Designing a minibinder against glutaredoxin

The target, glutaredoxin: MPAIDIYTQPGCPYCIRAVRLLTQKGVPFNEINAPHGTPERAESTSRSGGRTTVPQIFIDNTPIGGCDDLMALERAGRLDTLLGKD

The starting minibinder: MIKFRGLEFTEEKFYKMVNFAIEMIKKGPNEDSFNIAFYRINLGEYSQREFEAGWELAKEILEKLKQ

Computed backbone of the complex, before any changes:
Amino acid sequence: MPAIDIYTQPGCPYCIRAVRLLTQKGVPFNEINAPHGTPERAESTSRSGGRTTVPQIFIDNTPIGGCDDLMALERAGRLDTLLGKD
Amino acid sequence: MIKFRGLEFTEEKFYKMVNFAIEMIKKGPNEDSFNIAFYRINLGEYSQREFEAGWELAKEILEKLKQ
Repeated sequence: MPAIDIYTQPGCPYCIRAVRLLTQKGVPFNEINAPHGTPERAESTSRSGGRTTVPQIFIDNTPIGGCDDLMALERAGRLDTLLGKD
Repeated sequence: MIKFRGLEFTEEKFYKMVNFAIEMIKKGPNEDSFNIAFYRINLGEYSQREFEAGWELAKEILEKLKQ
């Protein structure tokens, strides 16, 4: 099972969409609360190569991107493989 | 259509995004407050990447206005 990290913040609509998709997939993932100004947000920005927004998603420490990128993988039929489901 | 940072926008969508971003920056909200307000006002019309592009453009405009 791959290690999945997603950085989020309360009330973020993009985060809600991304978390909903991962939850629907039924795989374990680590949701990291990263409000602006926290060490967790700084970590997200560093790991993503400078993207300051949330969500930021990582699979086996590989940056996947944000909500758009996760949805694009799902539309392309590639997300299940990355999540280790097939 | 306006092409910006690898995205395509109608002229109306682009300038609405930029104007709102400028006003939020001038009022002093942090980036997270802007993201939430921008999404809510546009009823999900903008993606995360579109929001990022608009935010960066607004910062460029404000920087040029200091000159």

The site lay around the target's Cys12-Pro13-Tyr14-Cys15 motif, which is characteristic of this family of redox proteins. Nearby were Arg41, a stretch running from Arg51 to Pro55, and a helix carrying Cys67, Asp68 and Asp69.

All structures and effects on binding came from computation, not measurement. Each candidate was compared with the reference, the best design up to that point. The first reference was the starting binder, which could not be placed on the target with confidence.

1. Changing aspartate 32 to leucine, in the binder's second helix, gave a poorer predicted binder. A negative charge gave way to a hydrophobic branch, but neither version had a reliable position on the target, so contacts could not explain the result.

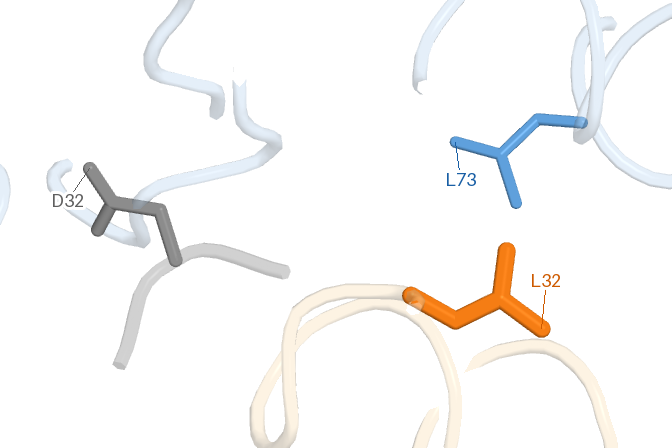
Aspartate 32 to leucine near target Leu73, with the old binder laid onto the new pose; close-ups show old side chains in gray, new ones in orange and target residues in blue. Each close-up shows one of several predicted models, with close polar atoms joined by dashes; the description keeps to bonds found in a majority of the models.

2. Replacing glutamine 48 with phenylalanine, in the third helix, was predicted to weaken binding. The aromatic ring offered more nonpolar surface but none of the amide's hydrogen bonding. With the placement still uncertain, no particular contact could be blamed.

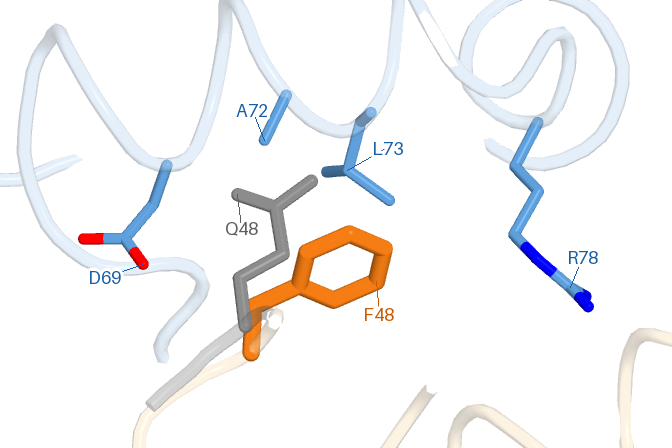
Glutamine 48 to phenylalanine near target Asp69, Ala72, Leu73 and Arg78, with the old binder laid onto the new pose.

3. This candidate combined tyrosine 39 to phenylalanine, in the second helix, with tyrosine 46 to lysine, in the following loop, and was predicted to bind more weakly. One replacement removed a hydroxyl and the other traded a ring for a flexible cation. Their effects could not be separated, and no dependable complex emerged.

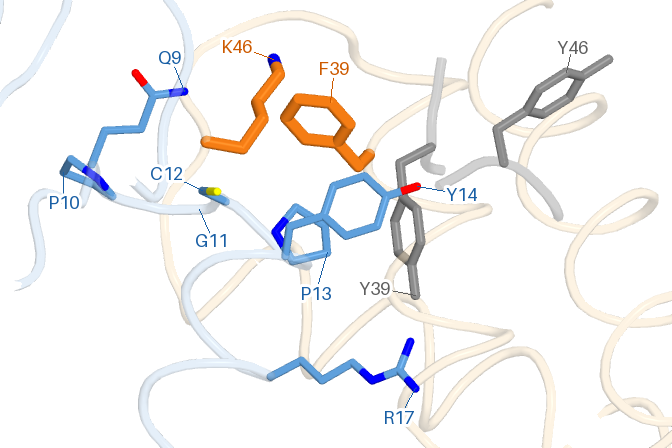
Tyrosine 39 to phenylalanine and tyrosine 46 to lysine, with target Gln9 through Tyr14 and Arg17.

4. Glutamine 48 to glycine was expected to reduce affinity. Glycine removes the side chain and tends to loosen a helix. Since phenylalanine had also fared poorly, the amide itself may have mattered, although there were no trustworthy contacts to confirm this.

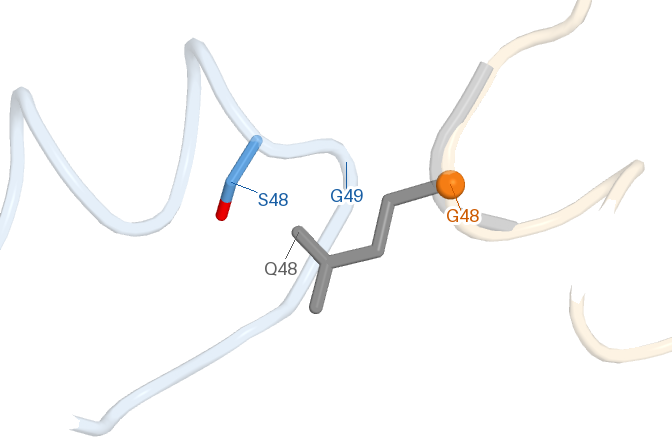
Glutamine 48 to glycine near target Ser48 and Gly49, with the old binder laid onto the new pose.

5. Tyrosine 46 to valine left predicted binding essentially unchanged. The loop accepted a small branched side chain in place of the ring, but the binder's position remained unresolved. The starting design stayed the reference.

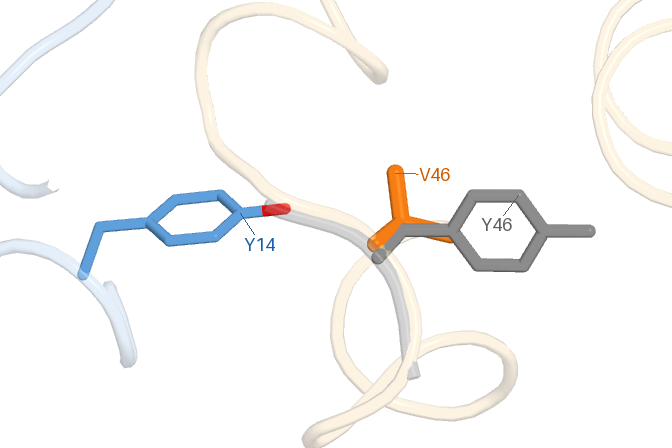
Tyrosine 46 to valine, with target Tyr14.

6. Arginine 40 to tyrosine, in the second helix, together with phenylalanine 51 to serine, in the third, was predicted to improve binding. The binder now had a credible placement, with Tyr40 against target Pro13 and Ser51 against target Tyr14. Aromatic rings pair well with proline, and the small serine may have made room for the target's tyrosine, but neither replacement was tested alone. Both were carried forward in the new reference.

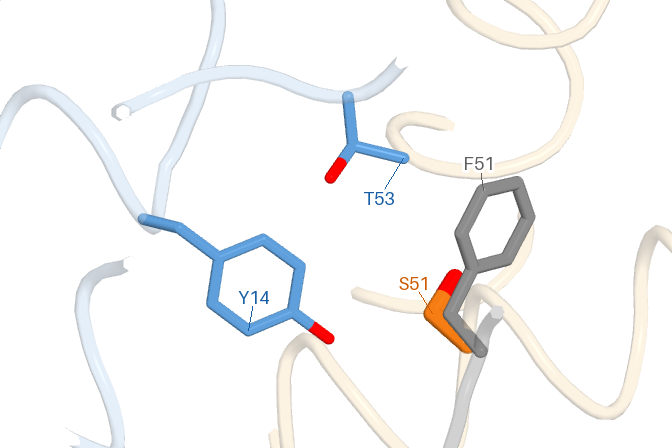
Phenylalanine 51 to serine, with target Tyr14 and Thr53.

7. With aspartate 32 to threonine and glutamine 48 to leucine, the candidate was a far poorer predicted binder. In the reference, Asp32 had touched target Gln9, hydrogen-bonded to the backbone of His36 and formed a salt bridge with Arg41. Binder Gln48 had rested against target Tyr14 and hydrogen-bonded to Thr53 and the backbone of Val54, Pro55 and Cys67, while its own backbone bonded to Asp68. The candidate could no longer be placed reliably. Threonine lacks the charge and leucine the amide, so either loss might have been responsible.

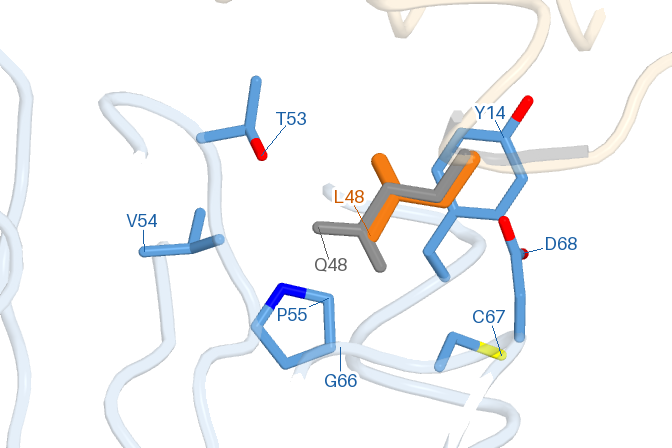
Glutamine 48 to leucine, laid onto the reference pose, with target Tyr14, Thr53 to Pro55 and Gly66 to Asp68.

8. Serine 47 to alanine, in the loop before the third helix, was predicted to impair binding severely. Ser47 had hydrogen-bonded to target Tyr14 through its backbone and to Asp68 through its side chain. Without the hydroxyl, the binding arrangement became uncertain. Serine often caps the start of a helix, so the replacement may have disturbed the local shape as well as the bond to Asp68.

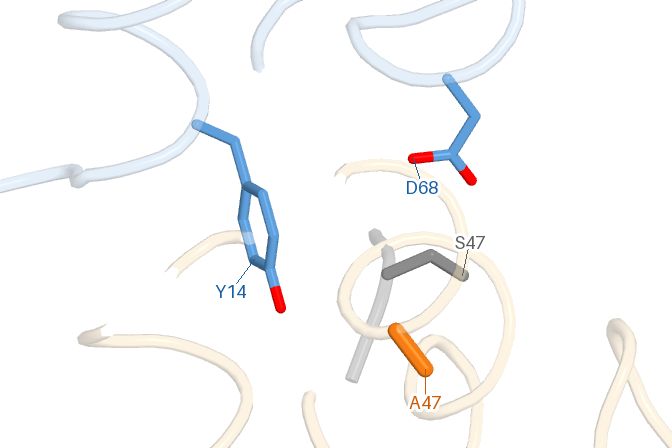
Serine 47 to alanine, laid onto the reference pose, with target Tyr14 and Asp68.

9. Aspartate 32 to arginine and isoleucine 36 to leucine, both in the second helix, were together expected to reduce affinity sharply. No convincing complex remained. Arginine put a positive charge where Asp32 had paired with target Arg41, and leucine moved the branch point of a side chain that had fitted against target Gly11. Repulsion was a plausible cause, but a poorer fit could also have contributed.

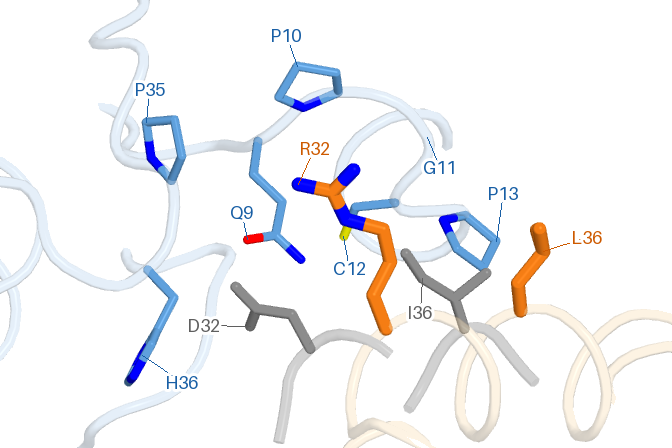
Aspartate 32 to arginine and isoleucine 36 to leucine, with target Gln9 through Pro13, Pro35 and His36.

10. The candidate with glutamine 48 to tryptophan and arginine 49 to valine was predicted to bind much more weakly, and its placement was unreliable. Tryptophan was probably ill suited to the polar backbone groups that Gln48 had engaged. Next along the third helix, Arg49 had formed a salt bridge with target Asp69 and a backbone hydrogen bond to Asp68, lying against both Asp68 and the like-charged Arg51. Valine had neither that reach nor that charge. The share of each replacement was unknown.

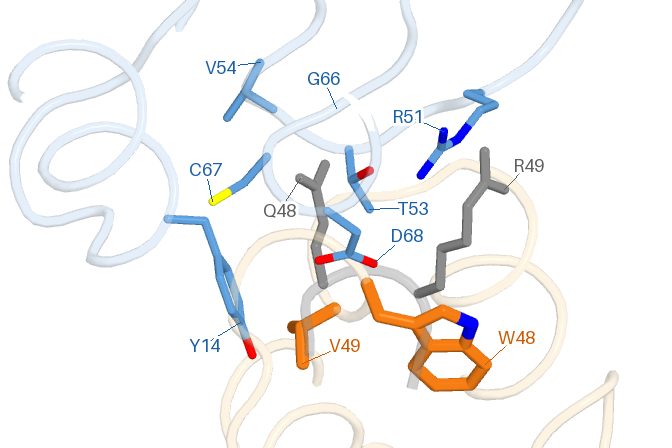
Glutamine 48 to tryptophan and arginine 49 to valine, laid onto the reference pose, with target Tyr14, Arg51, Thr53, Val54 and Gly66 to Asp68.

11. Glutamate 52 to aspartate, in the third helix, was predicted to weaken binding greatly. Glu52 had made a salt bridge with target Arg51 and had both touched and hydrogen-bonded to Thr53. Aspartate kept the charge but was one methylene shorter, and the binder lost its defined position. Charge alone was evidently insufficient: the carboxylate probably needed glutamate's reach.

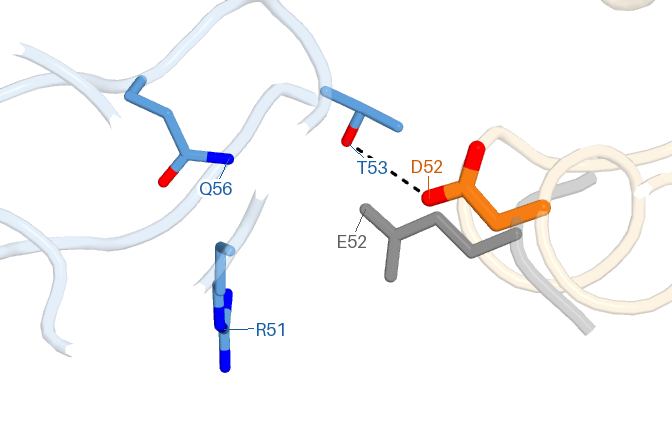
Glutamate 52 to aspartate, with target Arg51, Thr53 and Gln56.

12. Arginine 49 to proline yielded a much poorer predicted binder, whose position on the target was in doubt. Like valine, proline could not form the salt bridge with target Asp69. It also lacks a backbone NH, which probably ruled out the hydrogen bond to Asp68.

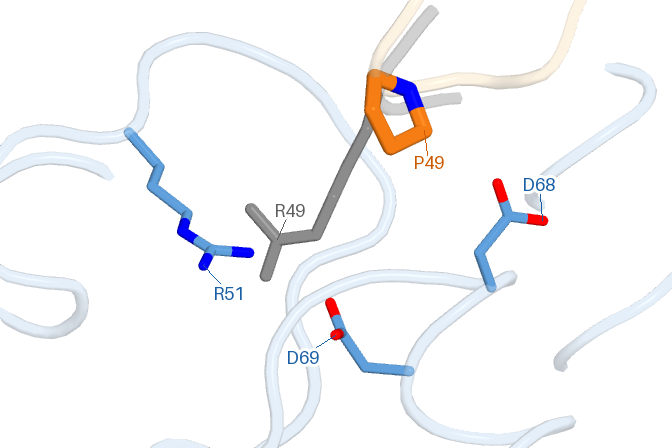
Arginine 49 to proline, with target Arg51, Asp68 and Asp69.

13. Asparagine 35 to methionine, in the second helix, was predicted to strengthen binding. Asn35 had only grazed target Thr53, whereas Met35 settled against both Thr53 and Tyr14. Binder Ser51 also gained a hydrogen bond to Tyr14. The longer, flexible, nonpolar side chain seemed to fill space that asparagine had left open, and this candidate became the reference.

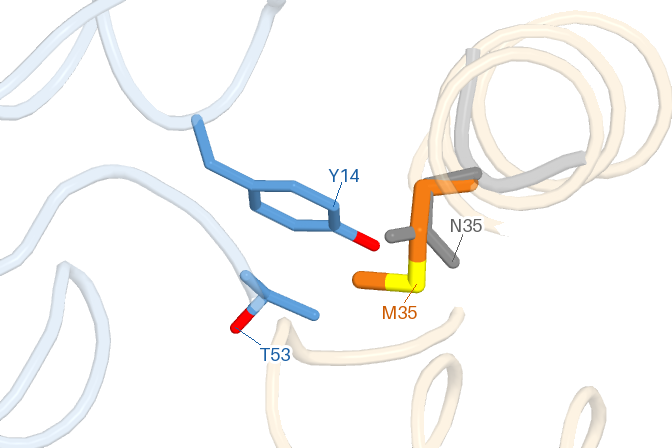
Asparagine 35 to methionine, with target Tyr14 and Thr53.

14. Lysine 64 to isoleucine, near the end of the third helix, was expected to enhance affinity. Neither side chain made a lasting contact with the target, so the interface did not explain the gain. The replacement was carried forward.

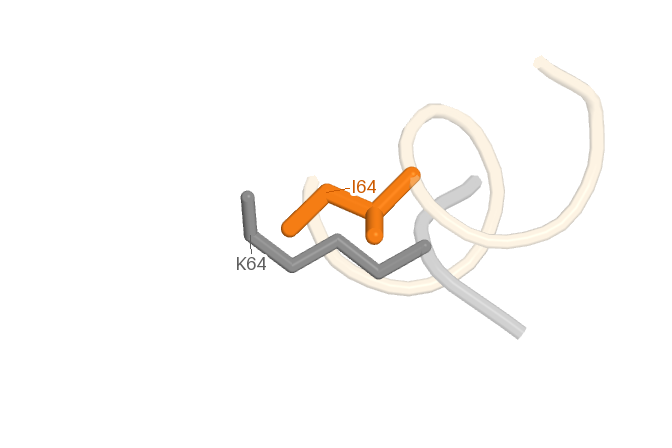
Lysine 64 to isoleucine, with no target residue close enough to be drawn.

15. Glutamate 23 to alanine, in the first helix, and proline 29 to glutamate, in the following loop, made a better predicted binder. Neither position touched the target consistently, before or after. Elsewhere, binder Ile36 extended its contact from target Gly11 to Cys12 and Pro13. Binder Ser47 now lay against Asp68 without hydrogen-bonding to it, and the backbones of Gln48 and Arg49 also lost their bonds to Asp68. The pair may have shifted the binder's seating indirectly, and those bonds were apparently dispensable in this setting. Both replacements entered the reference.

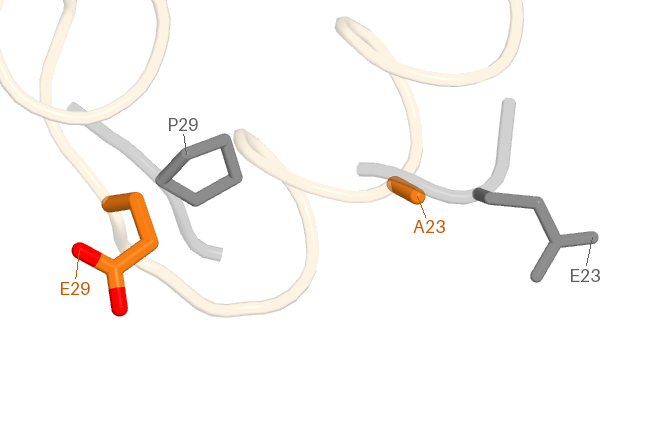
Glutamate 23 to alanine and proline 29 to glutamate, with no target residue close enough to be drawn.

16. Isoleucine 36 to valine, combined with glutamate 52 to glutamine, was predicted to impair binding heavily. The shorter Val36 kept target Pro13 but lost Gly11 and Cys12. Neutral Gln52 still touched target Thr53 but lost its hydrogen bond there and the salt bridge to Arg51. Binder Arg49 also lost contact with Arg51. The backbone bonds from Gln48 and Arg49 to target Asp68 returned, but did not compensate. Either replacement could have driven the decline.

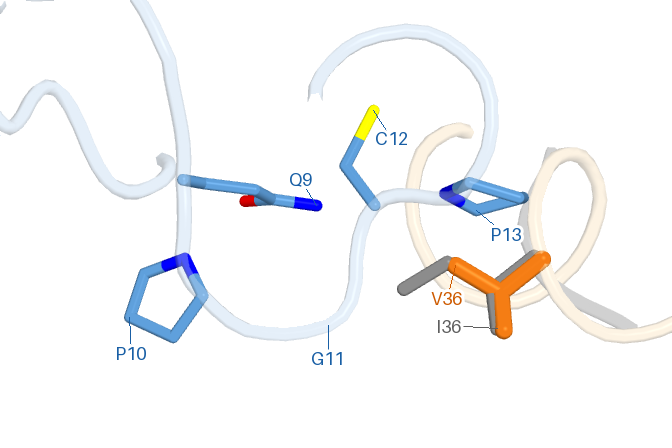
Isoleucine 36 to valine, with target Gln9 through Pro13.

The best design was candidate 15, a far better predicted binder than the start, with a confidently modelled interface. It carried Ala23, Glu29, Met35, Tyr40, Ser51 and Ile64.

Its sequence: MIKFRGLEFTEEKFYKMVNFAIAMIKKGENEDSFMIAFYYINLGEYSQRESEAGWELAKEILEILKQ

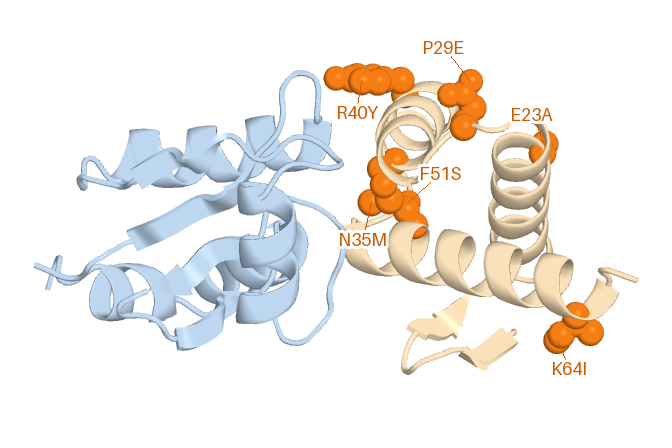
The final complex, with the target in pale blue, the binder in pale orange and side chains that differ from the start as orange spheres.

The predictions favored nonpolar and aromatic side chains around the target's Gly11 to Tyr14. On the binder's second helix, Met35 met Tyr14 and Thr53, Ile36 covered Gly11 to Pro13, Tyr39 lay against Pro13, Tyr14 and Arg17, and Tyr40 against Pro13. Target Tyr14 also took hydrogen bonds from the small Ser51 and from the backbone at binder positions 46 and 47.

Around this patch, they favored polar groups of matching length and charge. Binder Gln48 supplied an amide for target Thr53 and the backbone of Val54, Pro55 and Cys67, and Glu31 hydrogen-bonded to target Thr52. Salt bridges joined binder Asp32 to target Arg41, binder Glu52 to target Arg51, and binder Arg49 to target Asp68 and Asp69.

The clearest things to avoid, according to the predictions, were removing the hydroxyl of binder Ser47, placing proline at 49 and shortening Glu52. Every candidate that replaced Asp32, Ile36 or Gln48 also fared worse, although that evidence came from paired replacements or from designs without a reliable placement.